# Mutating a nanobody against an AlpA family phage regulatory protein

The target, from Comamonas: MEATWRLQAVVIRLPELLRTLGISRSTVYLKINPGSKYYDRKFPKPIKLGNKAVGWLLHDVVSYVNELKKGY

The starting nanobody, numbered sequentially along its chain: QVQLVESGGGLVQAGGSLRLSCAASGATSSITIMTWFRQAPGKEREFVAAVLWRSGRTTYLPSVKGRFTISRDNAKNTVYLQMSSLKPEDTAVYYCGGWAKDPSRPGVLYAYWGQGTQVTVSS

Here is the predicted structure of the unmutated complex.
């Protein structure tokens, strides 16, 4: 299971995240910032990909979207 | 508005194969993610597979990876779930779900669901 899970580790970058969620770059910043009025503790956390590069695990993004059905 | 219609379910022997289809109609240009879920009697609905509509990137429930393949045909607005090496524990109602952007409300996604198709795997 863990080895199979790691083989599924597809990472998407910010442009694809924005297109998939239909949100702006600034909205992502507001959702991940604990000090923000719009902080979303369930929002997928970025992962470091190297020097200054971040991405998101596809599975985390899909899981987040599937949980949004409760609100819309 | 988006409508989703599943098909391809049925009864199959363990070790067999089925191909599920999910045909999307309506405002399909706004679709961003298509997903298969399943629900067995007495269990919570379970994620099976998803595909990002534009890029084609996929992710799978670990227990089905290698046995199931999600794919899309953008020209037909259809998503497929090719299931092989089926096991009795794969018995469930399979649901197609889709997420679409609202062009007039940035940051809003609408979920659309089909009515499901029964898959029964006999031992």
């Amino acid at each position: 299971m863990e080895a199979t899970w790691r083989l599924q580790a597809v990472v998407i970058r910010l442009p694809e995240l924005l297109r998939t969620l239909g949100i702006s770059r600034s909205t992502v910043y507001l959702k991940i910032n604990p000090g923000s009025k719009y902080y979303d503790r369930k929002f997928p956390k970025p992962i470091k990909l190297g020097n200054k590069a971040v991405g998101w695990l596809l599975h985390d993004v899909v899981s987040y979207v599937n949980e949004l059905k409760k609100g819309y | 508005q988006v409508q989703l219609v599943e098909s391809g379910g049925g009864l199959v022997q363990a070790g067999g194969s089925l191909r599920l289809s999910c045909a999307a109609s309506g405002a399909t240009s706004s679709i961003t993610i298509m997903t298969w879920f399943r629900q067995a009697p007495g269990k919570e609905r379970e994620f099976v597979a998803a595909v990002l509509w534009r890029s084609g990137r996929t992710t799978y429930l670990p227990s089905v990876k290698g046995r199931f393949t999600i794919s899309r045909d953008n020209a037909k607005n259809t998503v497929y779930l090719q299931m092989s090496s089926l096991k009795p524990e794969d018995t469930a109602v399979y649901y197609c779900g889709g997420w679409a952007k609202d062009p007039s409300r940035p940051g809003v996604l609408y979920a659309y669901w089909g009515q499901g198709t029964q898959v029964t795997v006999s031992s």

All structures and binding outcomes here are computed predictions rather than measurements.

## L52N and R57Y

For the L52N/R57Y variant, predicted binding falls far below that of the starting design, which remains the parent. In the parent's CDR2, Leu52 packs against target Glu16 and Leu58, while Arg57 lies against target Val10 and forms a salt bridge with Glu16. The variant cannot be placed reliably, so either lost nonpolar packing or lost charge pairing could be responsible.

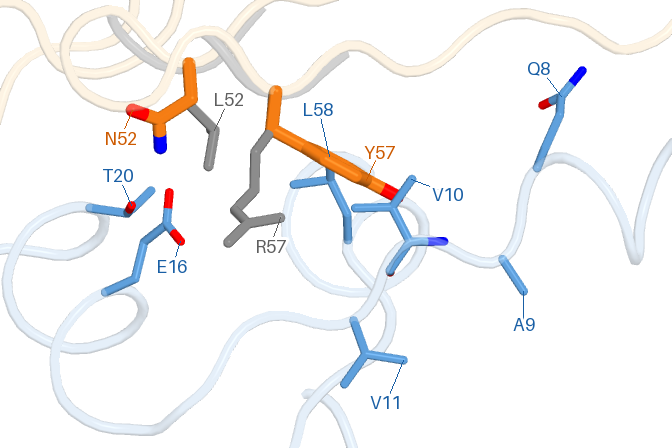
L52N and R57Y laid onto the parent's pose near target Val10, Glu16 and Leu58, with old side chains gray, new ones orange and target residues blue. Throughout, dashed lines are the polar contacts of just the one model drawn; only those that persist from model to model count as bonds in the text.

## T35N and A111K

In silico, the T35N/A111K variant's affinity improves, and it becomes the parent. In CDR1, Thr35 only grazes target Asn66, whereas Asn35 hydrogen-bonds to it, as paired amides readily do. In CDR3, position 111 trades a faint contact with target Lys69 for one with Asn66. The new bond is a plausible source of the gain, although the mutations arrive together.

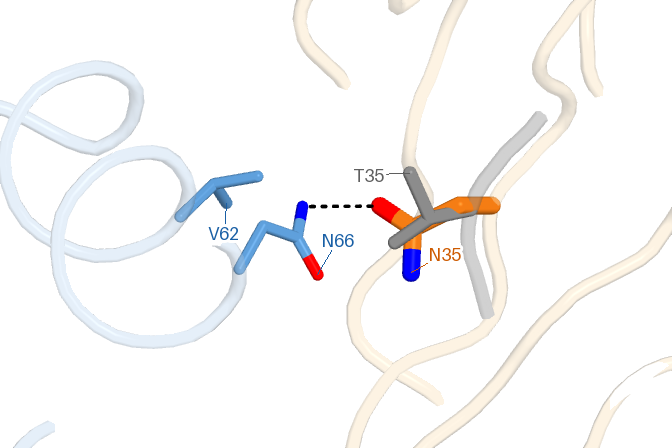
T35N beside target Val62 and Asn66.

## W99N

Swap in W99N and the nanobody is predicted to bind far more strongly, making this the new parent. In CDR3, Trp99 covers target Val65, Asn66 and Gly71. Asn99 keeps the Val65 packing and a hydrogen bond to Asn66 with much less bulk. Binder Leu109 and Lys111 now settle against Val65 and Asn66 respectively, suggesting that the large ring held the loop away.

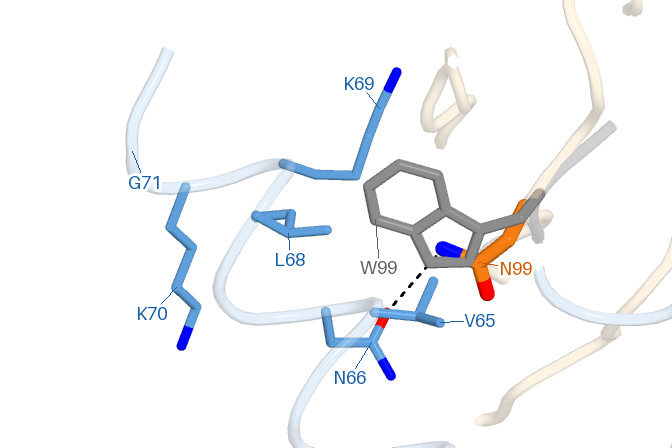
W99N near target Val65, Asn66 and Gly71.

## K101A

In the presence of K101A, modelled binding appears essentially unchanged, and the parent is kept. Lys101 in CDR3 rests on target Gly22, while alanine makes no lasting contact. That contact seems dispensable, as does the packing of binder Lys111 on target Asn66, which also disappears.

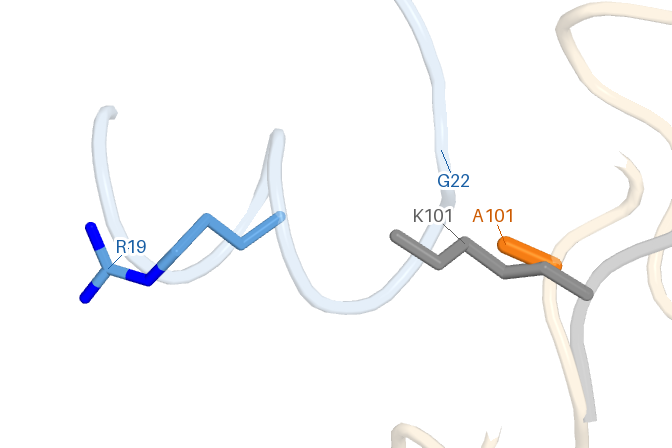
K101A beside target Arg19 and Gly22.

## G107R

The G107R variant is predicted to bind less tightly than the parent and is dropped. Gly107 in CDR3 forms a backbone-to-backbone hydrogen bond with target Gly22. Arginine loses it and merely brushes Gly22 and Ile23. Glycine's small size and flexibility may let the two loops approach closely.

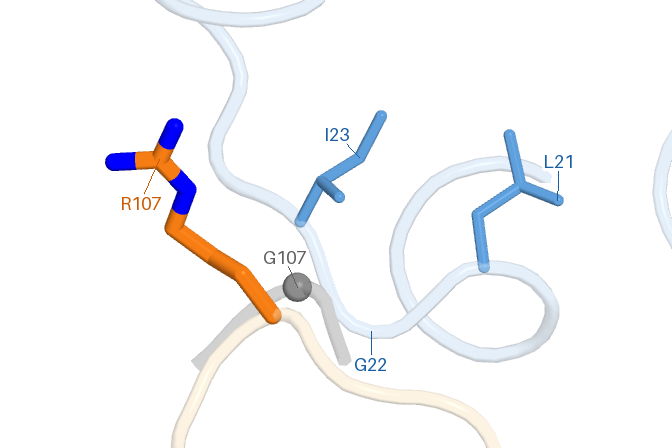
G107R beside target Leu21, Gly22 and Ile23.

## S30R and Y110R

For the S30R/Y110R variant, the computed result is a gain in binding, and both mutations are carried forward. Neither position 30 in CDR1 nor position 110 in CDR3 touches the target consistently, before or after. The contacts do not explain this improvement.

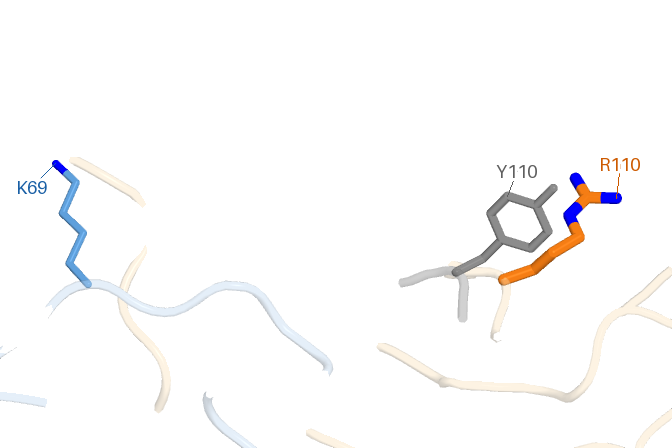
Y110R with target Lys69.

## I33N and N99F

The I33N/N99F variant's predicted affinity declines sharply, so the parent stays. Ile33 in CDR1 packs on target Thr20 and Val65, next to the bond between binder Asn99 and target Asn66. No reliable pose emerges for the variant. It makes a nonpolar contact polar and replaces a hydrogen-bonding amide with a ring, and either could be costly.

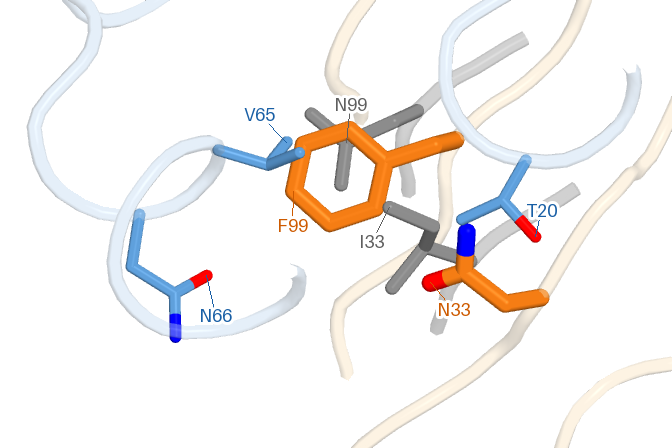
I33N and N99F near target Thr20, Val65 and Asn66.

## A50I and T59I

Introduce A50I and T59I, and the nanobody becomes a far weaker binder in the model; both are discarded. In CDR2, Ala50 meets target Val62, and Thr59 meets Leu58 and Val62 on the same helix. Isoleucine suits such nonpolar partners chemically, but the variant has no dependable pose. One or both larger side chains may crowd the site.

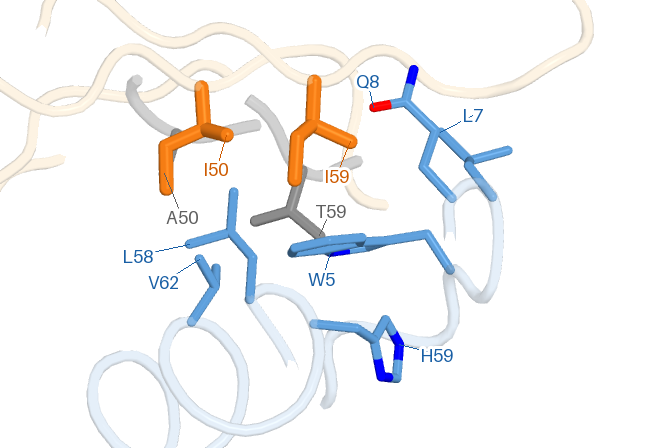
A50I and T59I near target Leu58, His59 and Val62.

## G107S and K111Y

With G107S and K111Y, predicted binding is greatly diminished, and the parent stands. Ser107, like glycine in this parent, only skims the target's Gly22 loop. Lys111 packs on target Asn66 and bonds to its backbone; tyrosine instead bonds to the Val65 backbone and packs on Val65 and Lys69.

The binder's framework also suffers: Phe37 and Phe47 leave target Leu68, and Glu44 loses its salt bridge to target Lys69. Either mutation could drive this shift.

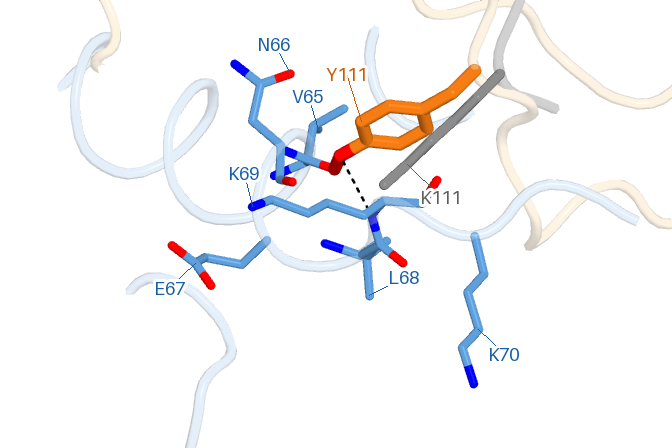
K111Y near target Val65, Asn66 and Lys69.

## N99Y

The N99Y variant binds less tightly in the prediction and is set aside. Tyrosine retains a hydrogen bond to target Asn66 and packs on Val65, Asn66 and Lys69, yet the same framework contacts with target Leu68 and Lys69 vanish. As with tryptophan, a ring here seems to gain local contact at its neighbours' expense.

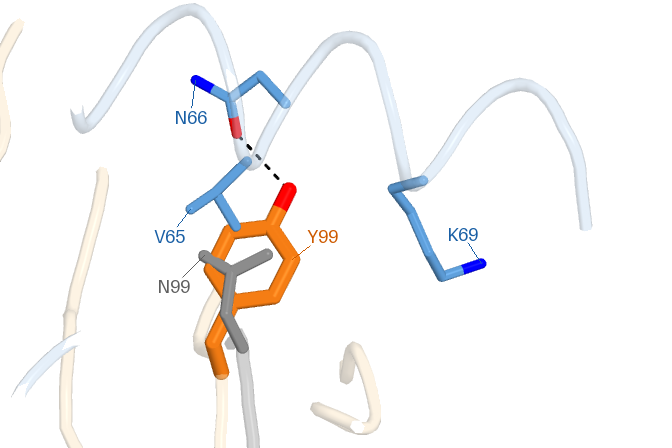
N99Y beside target Val65, Asn66 and Lys69.

## G107F and L109F

For the G107F/L109F variant, the modelled result is a large loss of binding, and the parent is retained. Phe107 reaches target Ile23, Thr27, Lys31 and Phe43, while Phe109 adds target Leu68 to leucine's contacts with Leu21 and Val65. However, binder Thr32 loses its hold on target Thr20, and binder Phe37 leaves Leu68. The added CDR3 bulk may shift the nanobody off these contacts.

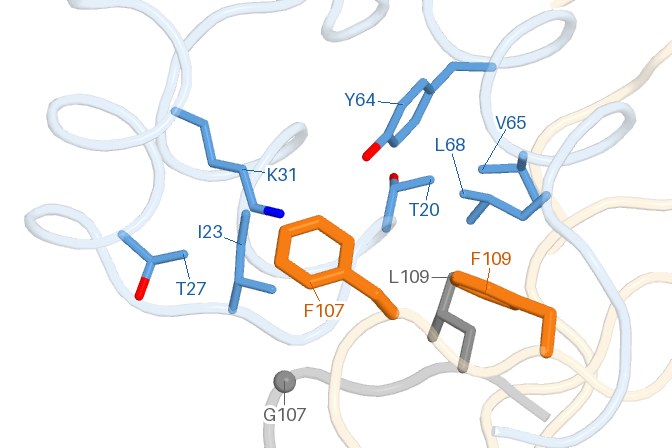
G107F and L109F near target Ile23, Thr27, Lys31, Val65 and Leu68.

## T32Y and I33T

In silico, the T32Y/I33T variant's affinity drops steeply, and neither mutation is kept. In the parent's CDR1, Thr32 packs on target Thr20 and hydrogen-bonds to its backbone, while Ile33 spans target Thr20 and Val65. The variant's pose is uncertain. Tyrosine may be too large, or threonine too small and polar to replace isoleucine.

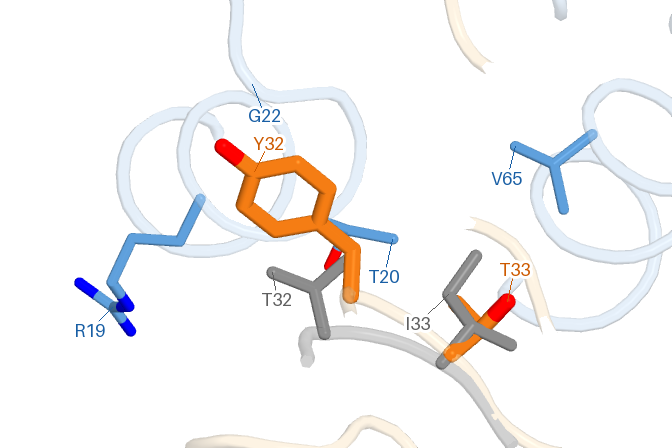
T32Y and I33T near target Thr20 and Val65.

## T32S and R57Y

Swap in T32S and R57Y, and the nanobody is expected to bind about as well as the parent, which stays. Ser32 loses the packing but preserves the bond to the backbone of target Thr20. Tyr57 exchanges the salt bridge for packing on target Val10, Ile12 and Glu16. Its tolerance here points to L52N as the likelier cause of the earlier loss, although the background differs.

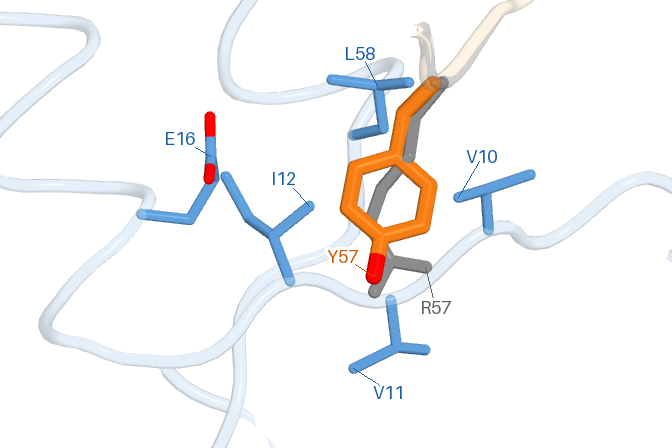
R57Y beside target Val10, Ile12 and Glu16.

## N99K and K111L

In the presence of N99K and K111L, modelled binding is diminished, so the parent remains. Both positions give up hydrogen bonds to target Asn66: Lys99 bonds to the Val65 backbone instead, and Leu111 packs on target Tyr72. Binder Ile33 slips from target Thr20 and Val65 to Val62, and binder Glu44 loses its salt bridge. This rearrangement may explain the decline.

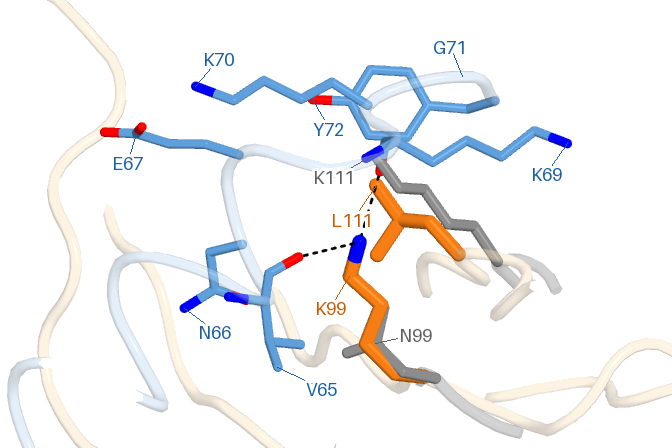
N99K and K111L near target Val65, Asn66 and Tyr72.

## K111A

The K111A variant is predicted to bind about as tightly as the parent, which keeps its lysine. Alanine gives up both the packing and the backbone bond with target Asn66, at little apparent cost. This reversion suggests that T35N supplied the gain when it arrived with A111K.

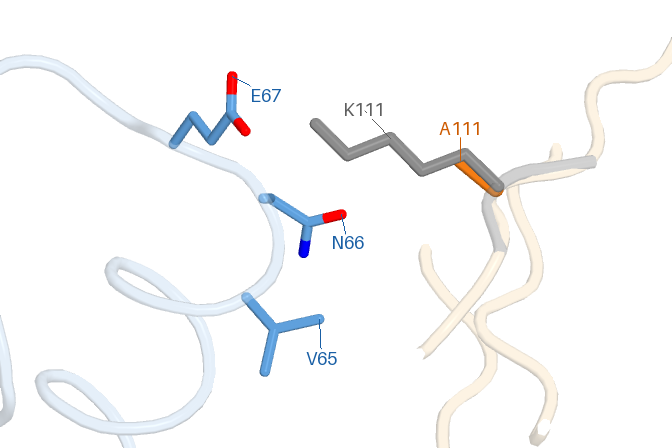
K111A near target Val65, Asn66 and Glu67.

## T32V and K101D

For the T32V/K101D variant, the prediction is a loss of binding, and it is not adopted. Valine resembles threonine but lacks its hydroxyl, and the bond to the backbone of target Thr20 disappears. Asp101 scarcely reaches target Gly22. Since K101A is tolerated, the missing hydroxyl is the likelier cause, though the new negative charge may contribute.

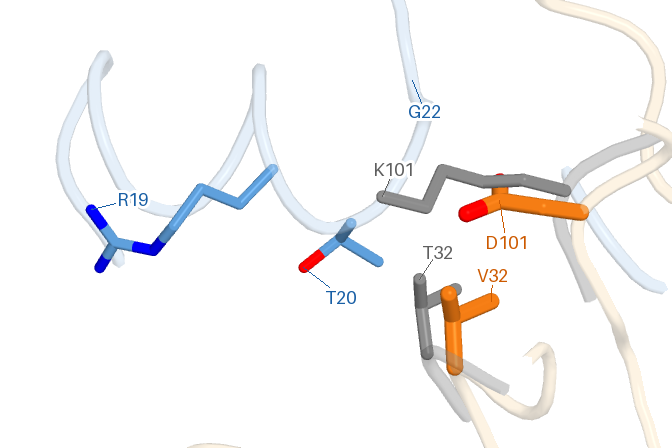
T32V and K101D near target Arg19, Thr20 and Gly22.

## T32I and T58V

The T32I/T58V variant's computed affinity declines, leaving the parent in place. Ile32 packs on target Thr20 without the hydrogen bond, and binder Leu109 leaves target Leu21. Position 58 in CDR2 only grazes target Val10 and Leu58 with either residue. The result again suggests that position 32 benefits from a small hydroxyl-bearing side chain.

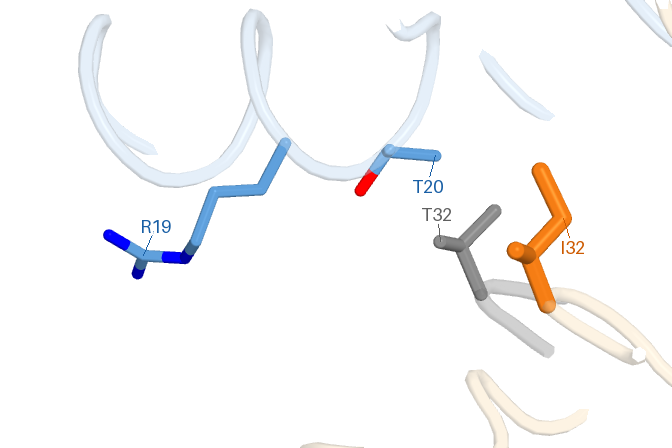
T32I beside target Arg19 and Thr20.

## What the target favors

The best design carries S30R, T35N, W99N, Y110R and A111K. It has a confidently modelled interface and is predicted to bind far better than the starting nanobody.

Its sequence: QVQLVESGGGLVQAGGSLRLSCAASGATSRITIMNWFRQAPGKEREFVAAVLWRSGRTTYLPSVKGRFTISRDNAKNTVYLQMSSLKPEDTAVYYCGGNAKDPSRPGVLRKYWGQGTQVTVSS

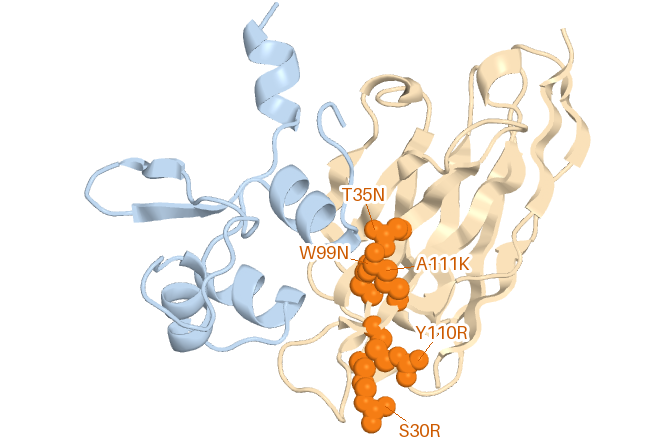
The final complex, with the target pale blue, the binder pale orange and the mutated side chains as orange spheres.

The predictions favor compact polar partners for target Asn66: asparagine at binder position 99, the clearest single gain, and probably at 35. They favor threonine or serine at 32, bonded to the backbone of target Thr20.

Around these bonds, they favor keeping the modestly sized binder residues Ile33, Ala50, Leu52, Thr59 and Leu109 against the helical surface formed by target Thr20, Leu21, Leu58, Val62 and Val65, although these were only changed in paired mutations. Framework Phe37 and Phe47 on target Leu68, and Glu44 paired with target Lys69, also appear worth preserving.

Binder positions 101 and 111 tolerate alanine, and 57 appears to accept tyrosine. The arginines at 30 and 110 are favored as a pair, for reasons unknown. The predictions argue against rings at 99, replacing Gly107, losing the hydroxyl at 32, and probably polar residues at 33 or 52. Added bulk that makes new contacts while displacing existing ones is repeatedly predicted to weaken binding.